Side-chain changes in a minibinder against an Alicyclobacillus methyltransferase

An arginine projects from a helix of the target, the Alicyclobacillus methylated-DNA--[protein]-cysteine S-methyltransferase, into a site where other arginines lie among small nonpolar patches. The starting binder has 94 residues and meets this site with three helices. All structures and binding outcomes described here are computed, not measured.

Target sequence: MNAVERRILQMPVEQVSGSTQMTPYGSFSLIACERGLMYAGWGGLEAFTEYVNQYPSGELSRSYLQQASSELDAYFRGTLSTFSVPLVYQGTPFQEAVWSGLMTIPFGETWSYRQLAVHIGNPLAVRAVGQANRANRIAVIIPCHRVIGADGGLVGYAGTATDLKASLIGHEHSVVAHR

Starting binder: SEEDELEMAVFEAEVDSYTEEDLEDYVEDMIDFLKDMKRAHRRRVRRGELSAEQIAAEERDMQLDLAYAEYALRKLRDPETREELAELIEELLA

Folding the sequences together gives this model.
Amino acid sequence: MNAVERRILQMPVEQVSGSTQMTPYGSFSLIACERGLMYAGWGGLEAFTEYVNQYPSGELSRSYLQQASSELDAYFRGTLSTFSVPLVYQGTPFQEAVWSGLMTIPFGETWSYRQLAVHIGNPLAVRAVGQANRANRIAVIIPCHRVIGADGGLVGYAGTATDLKASLIGHEHSVVAHR
Amino acid sequence: SEEDELEMAVFEAEVDSYTEEDLEDYVEDMIDFLKDMKRAHRRRVRRGELSAEQIAAEERDMQLDLAYAEYALRKLRDPETREELAELIEELLA
Repeated sequence: MNAVERRILQMPVEQVSGSTQMTPYGSFSLIACERGLMYAGWGGLEAFTEYVNQYPSGELSRSYLQQASSELDAYFRGTLSTFSVPLVYQGTPFQEAVWSGLMTIPFGETWSYRQLAVHIGNPLAVRAVGQANRANRIAVIIPCHRVIGADGGLVGYAGTATDLKASLIGHEHSVVAHR
Repeated sequence: SEEDELEMAVFEAEVDSYTEEDLEDYVEDMIDFLKDMKRAHRRRVRRGELSAEQIAAEERDMQLDLAYAEYALRKLRDPETREELAELIEELLA
């Protein structure tokens, strides 16, 4: 179990709803609570089975889950560029600053880690920004894939999943090109 | 390099404000990340996908990330937790 999974399992919630859906790039899982979407990641929900079963599924958690699922489907179909589902996450103040900064990178654009560091007001924290980017709880919706190395390198998305990062960047570029 | 030293100093100042939980979380995240990076690096080297310069650059990056993890480890107050995580880092380096 990785650190992102551990953090999700520790979040206090009243309701939990989870689902897995197929995307053009593989299976993708979502977890929502009564306050919004708290997890989005590639693969299934196997690590979260006990957590999802521990809490009741409720009207709010189901509603946020359905909203996130619909928006994600529209994103991959190329009809949505901005997510509106409420997000719930906990991290260090630095991590949360980085994640907020990521959400300001426009659809179809990429920044370097240094550009993001400058954006959040900490231009000397480039390596730490990369670390926070990798610790993202809500993949795709918090767009960690939109940050690349200064040389254009893709190392570090979801650990070492460079094919997924390239696919997401390519998807967004294709959508922008056909507008 | 001088830029790396300045960047590390900024990180050190940030970490000084971390809670014990933040420090533990950070070190655990870094151990998991370094395990993944080491595995992927070895795979790319075996497959011949990297130049000698790229190999050295990836190894330097992992050493820098390790230095960040070791700094945060030293700030942990609980000696049992610190020793447990230090052992995981040693296993990672083996």

Each variant is made from, and compared with, the baseline, meaning the best design so far.

The first variant combines E7D and D36L. Binder Glu7, in helix 1, lies against target Leu124 through Arg127 and hydrogen-bonds to the backbone there, while binder Asp36, in helix 2, grazes target Thr160. With these changes, the binder is expected to bind far less tightly. No reliable bound arrangement emerges, so contacts cannot explain the loss.

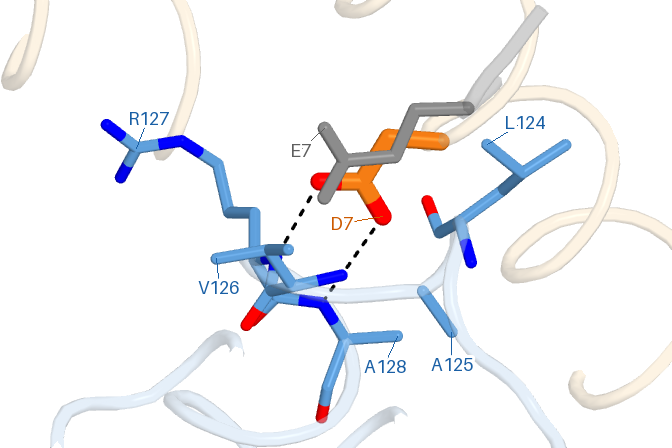
E7D beside target Leu124 through Ala128, with the old side chain gray, the new one orange and target residues blue. Dashes in these pictures mark polar contacts in a single prediction; the text goes by what most predictions agree on, which may be fewer bonds.

D36E and L64F alter binder Asp36, near target Thr160, and binder Leu64, which rests on target Arg127 from helix 3. The sequence containing both is predicted to bind more loosely. Each new side chain packs against its predecessor's neighbor, but binder Glu7 stops packing against target Ala125, as does binder Asp65 against Arg127. The bulkier ring may disturb the fit around this arginine.

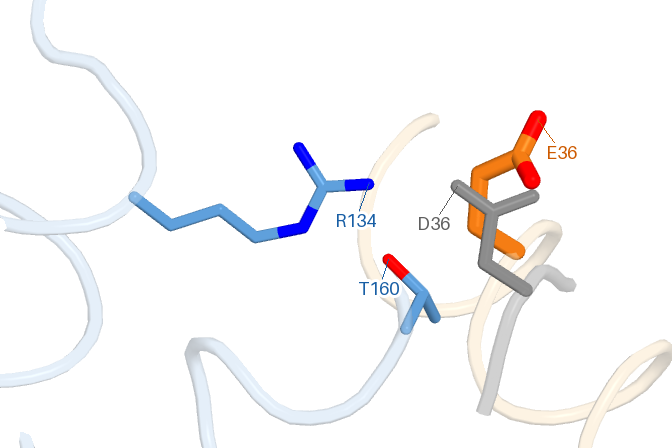
D36E with target Arg134 and Thr160.

D61F and D65N replace binder Asp61 and Asp65 in helix 3, both salt-bridged to target Arg127, with Asp65 also hydrogen-bonded to target Gln131. Modelled against the target, this variant shows a large loss in affinity. The binder cannot be placed with confidence. Removing both negative charges beside the arginine is a plausible cause, as is the added bulk at position 61.

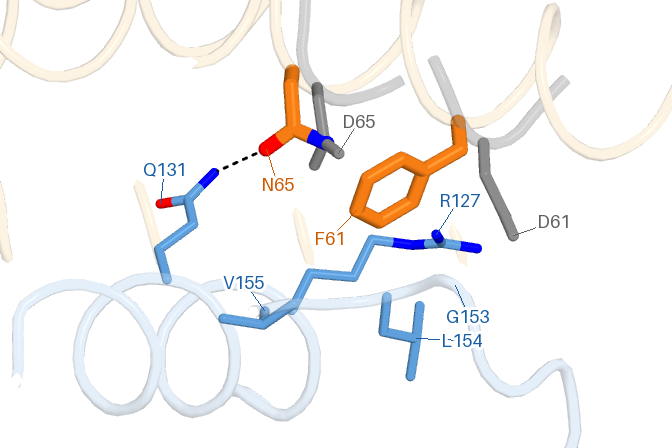
D61F and D65N with target Arg127, Gln131 and Gly153 through Val155.

Y18Q and F33M replace binder Tyr18, a loop residue against target Thr92, and binder Phe33, a helix 2 residue against target Arg134. The pair is likely a setback. Binder Met33 still meets Arg134, but Gln18 only brushes Thr92, and hydrogen bonds from binder Glu7 to target Val126 and binder Tyr26 to target Gln131 disappear. One or both rings may supply packing that flexible chains cannot.

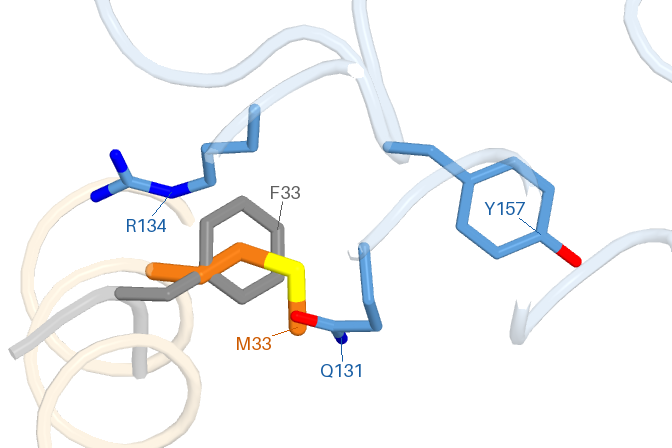
F33M with target Gln131, Arg134 and Tyr157.

E24R and D29I both fall in helix 2, where binder Glu24 has no lasting target contact and binder Asp29 touches target Ala3 and makes a backbone hydrogen bond with target Arg134. With these changes, the binder is expected to bind far more tightly, and it becomes the baseline. Binder Ile29 packs against target Ala3 and Ala135, while binder Arg24 sits near the similarly charged target Arg6. Binder Glu21 gains a hydrogen bond to target Gln10, and binder Asp22 a salt bridge to target Arg7. The alanines probably suit a nonpolar neighbor better than a carboxylate, although D29I is not tested alone.

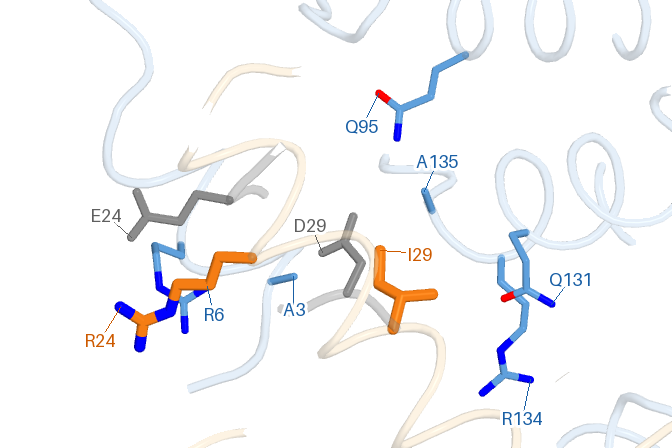
D29I and E24R with target Ala3, Arg6, Gln131, Arg134 and Ala135.

R24H exchanges the binder arginine lying near target Arg6. The sequence containing it is predicted to bind about as tightly, and the baseline keeps Arg24. Histidine makes only glancing contact with Arg6. Arginine itself thus seems unnecessary here, which points to Ile29, or the removal of Glu24, for the preceding gain.

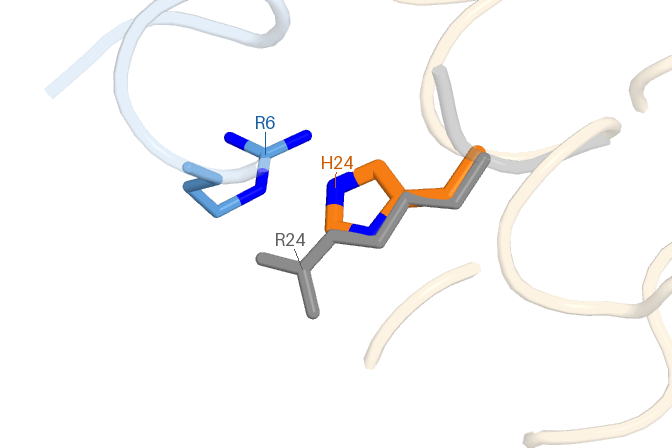
R24H with target Arg6.

D22E lengthens binder Asp22, which pairs with target Arg7 and touches target Thr92 from helix 2. The computed result is a large loss in affinity. Glutamate keeps the Thr92 contact but loses the salt bridge, and binder Phe33 leaves target Gly156. Since charge is unchanged, the extra methylene probably misplaces the carboxylate.

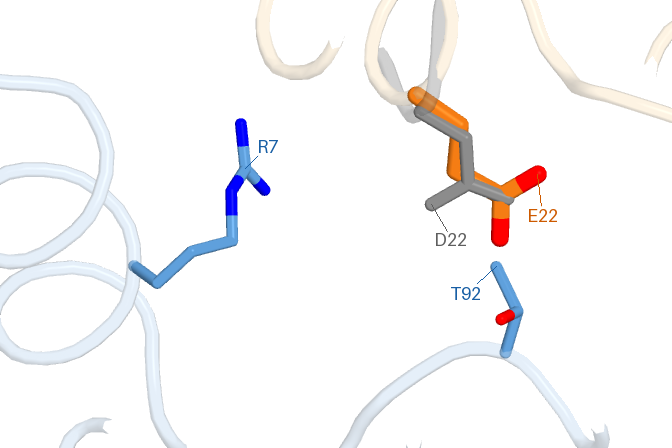
D22E with target Arg7 and Thr92.

V10I and D61L alter binder Val10, which meets target Leu124 from helix 1, and binder Asp61, the partner of target Arg127. Together they are likely a step backward. Binder Ile10 retains its contact, but Leu61 merely skims target Arg127, Asp151 and Leu154. Binder Asp36 also loses a salt bridge to target Arg134, and binder Met37 leaves target Val155. The missing charge at position 61 is a reasonable suspect, consistent with the variant containing D61F.

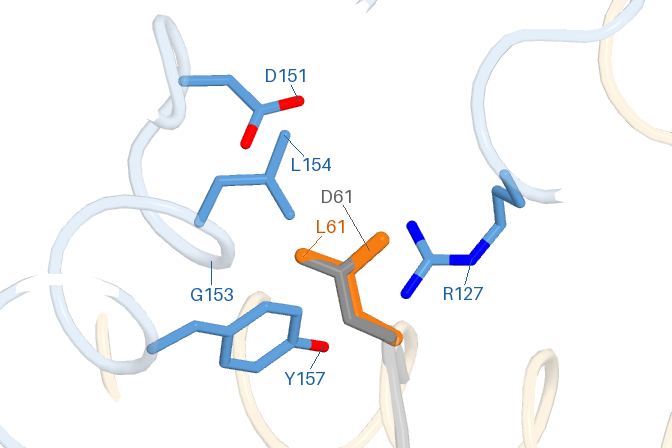
D61L with target Arg127, Asp151 and Leu154.

E14I replaces binder Glu14, which lies against target Phe94 from helix 1. With E14I, the binder is expected to bind more tightly, and the change joins the baseline. Isoleucine keeps the contact, and its hydrocarbon surface presumably suits the aromatic ring better than an acid does. Nearby, binder Val10 gains contact with target Ala125, and binder Glu7 trades its hydrogen bonds to the target backbone for a salt bridge with target Arg114.

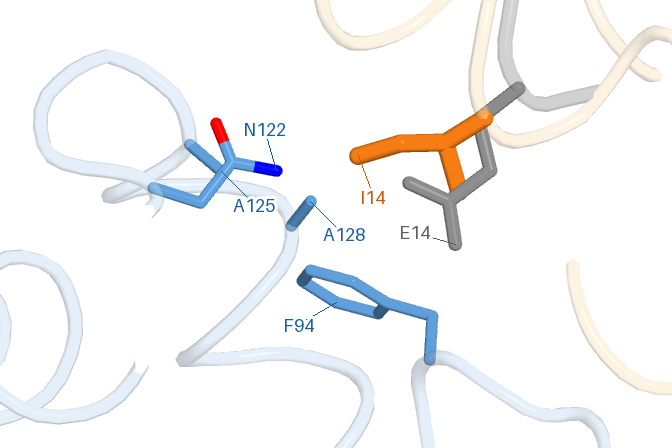
E14I with target Phe94, Asn122, Ala125 and Ala128.

E7W, E21Y and E28W replace binder glutamates salt-bridged to target Arg114, Arg7 and Arg6, respectively. The sequence containing them is predicted to bind far more loosely. All the rings find target partners: Trp7 meets Val126, Tyr21 hydrogen-bonds to Arg7 and Gln10, and Trp28 lies on Arg6. These contacts apparently fail to repay the lost salt bridges, though no single change can be blamed.

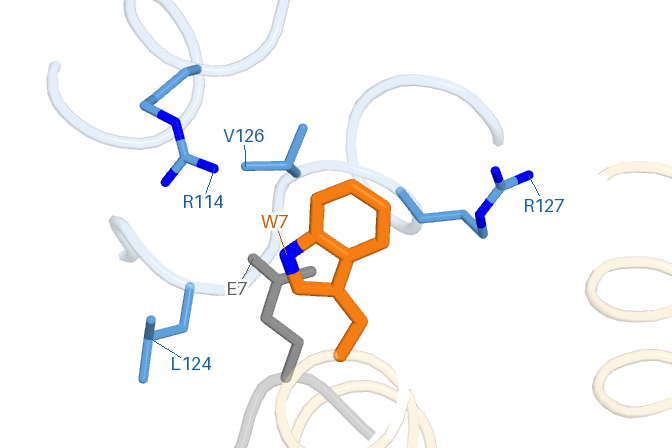
E7W with target Arg114, Leu124, Val126 and Arg127.

F33Y and D65E modify binder Phe33, which touches target Gln131, Arg134 and Gly156, and binder Asp65, which pairs with target Arg127. Modelled against the target, the variant shows essentially no change in affinity and is not retained. Tyrosine keeps the Arg134 and Gly156 contacts, while glutamate preserves the salt bridge and also packs against Arg127. Both changes conserve the original chemistry, which may explain the tolerance.

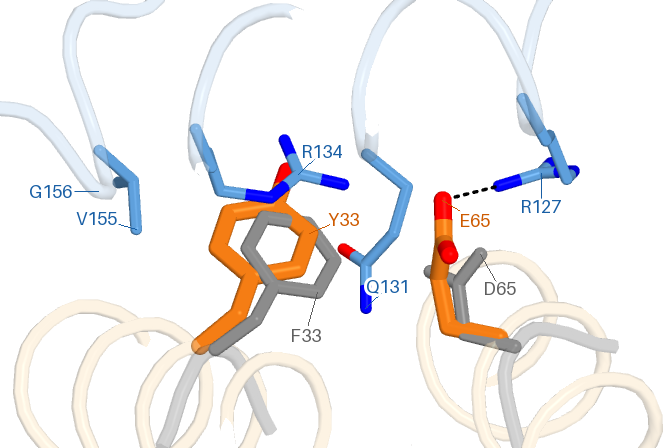
F33Y and D65E with target Arg127, Gln131, Arg134 and Gly156.

D25S alters binder Asp25 in helix 2, which touches target Ala3 and forms salt bridges with target Arg6 and Arg7. D25S is likely a setback. Serine hydrogen-bonds to Arg7 but cannot pair charges, and binder Asp22 loses its own bridge to that arginine. New contacts from binder Asp32 to target Asn2 and Ala3 seem insufficient to replace an acid serving both arginines.

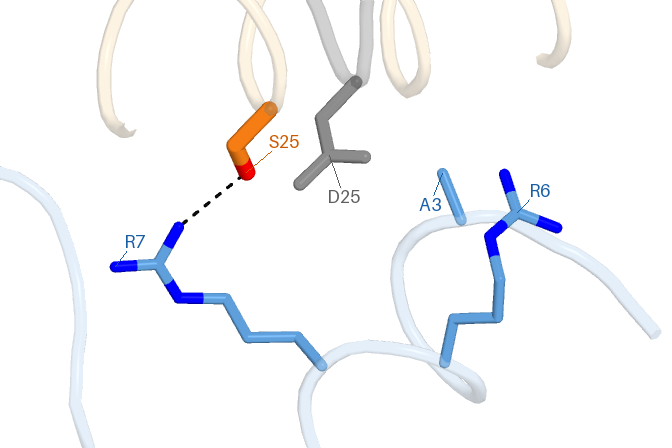
D25S with target Ala3, Arg6 and Arg7.

Y26F removes the hydroxyl of binder Tyr26, which rests on target Gln131 from helix 2. With Y26F, the binder is expected to bind about as tightly, and the baseline stands. Phenylalanine makes the same contact, suggesting that the ring suffices in this setting.

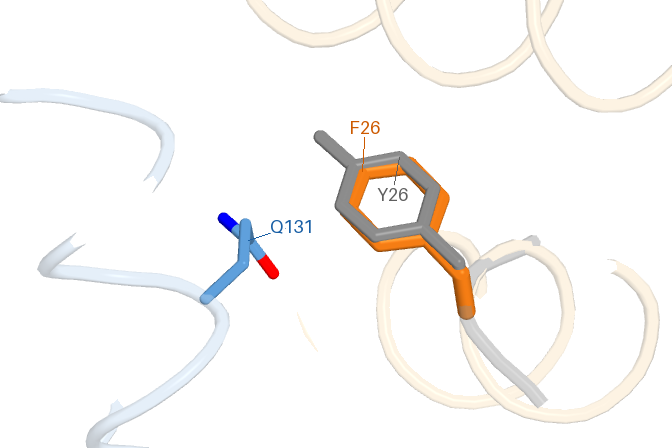
Y26F with target Gln131.

Y68W enlarges binder Tyr68, which lies against target Arg127 from helix 3. The sequence containing it is predicted to bind far more loosely. Tryptophan touches target Arg127 and Ala128, while binder Glu7 gives up target Arg114 and returns to the backbone of target Val126 and Arg127. Crowding is possible, but the contacts do not explain so large a loss.

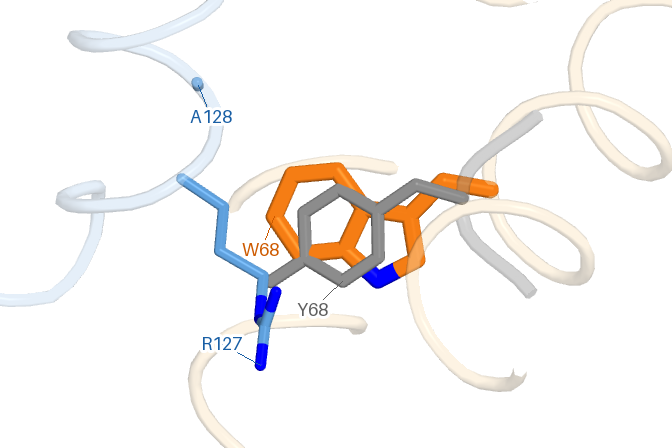
Y68W with target Arg127 and Ala128.

M37R, D65N and Y68H replace binder Met37, which meets target Val155 from helix 2, and binder Asp65 and Tyr68, which respectively pair with and pack against target Arg127. The computed result is a gain in affinity, and all three changes are kept. Binder Arg37 still touches Val155, and binder Asn65 and His68 both pack against Arg127. Binder Glu7 leaves target Arg114 and Leu124 to salt-bridge Arg127 and hydrogen-bond to its backbone, and binder Tyr26 gains a backbone hydrogen bond with target Gln131. Glu7 and the retained Asp61 may make up for the charge removed at position 65, although the individual contributions remain unresolved.

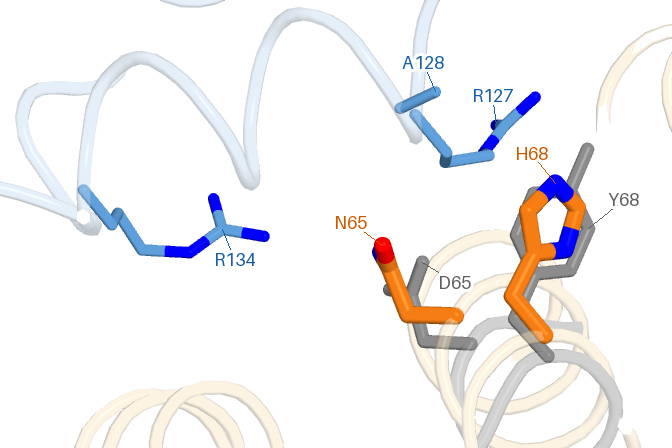
D65N and Y68H with target Arg127, Ala128 and Arg134.

This variant is the best overall. It carries E14I, E24R, D29I, M37R, D65N and Y68H, has a confidently modelled interface, and is predicted to bind far better than the starting design.

Final binder: SEEDELEMAVFEAIVDSYTEEDLRDYVEIMIDFLKDRKRAHRRRVRRGELSAEQIAAEERDMQLNLAHAEYALRKLRDPETREELAELIEELLA

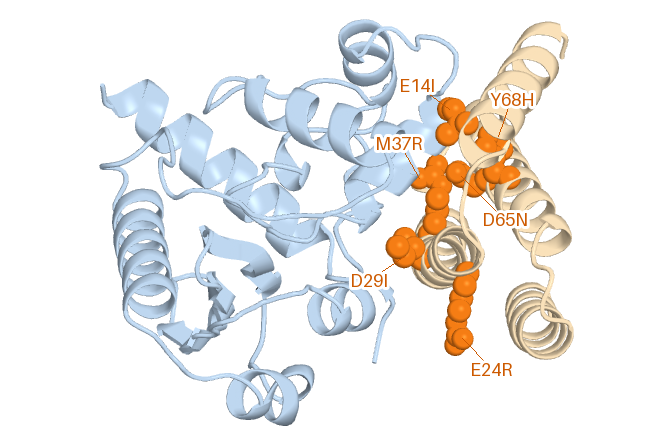
The whole final complex, with the target pale blue, the binder pale orange and side chains that differ from the start as orange spheres.

The predictions favor a binder that offers acids to the target's arginines and hydrocarbon to its nonpolar patches. Binder Glu21, Asp22, Asp25 and Glu28 face target Arg6 and Arg7, with the clearest evidence for aspartate at positions 22 and 25. Isoleucine is favored at binder position 14 against target Phe94, and probably at 29 against target Ala3 and Ala135. Around target Arg127, the preferred arrangement has binder acids at 7 and 61, with Leu64, Asn65 and His68 providing packing. Rings at binder positions 18, 26 and 33 appear worth keeping, while 24 and 65 allow some variation. The predictions disfavor a longer acid at 22, serine at 25 and tryptophan at 68, and, on the evidence of combined changes, nonpolar residues at 61 and aromatic replacement of the salt-bridging glutamates.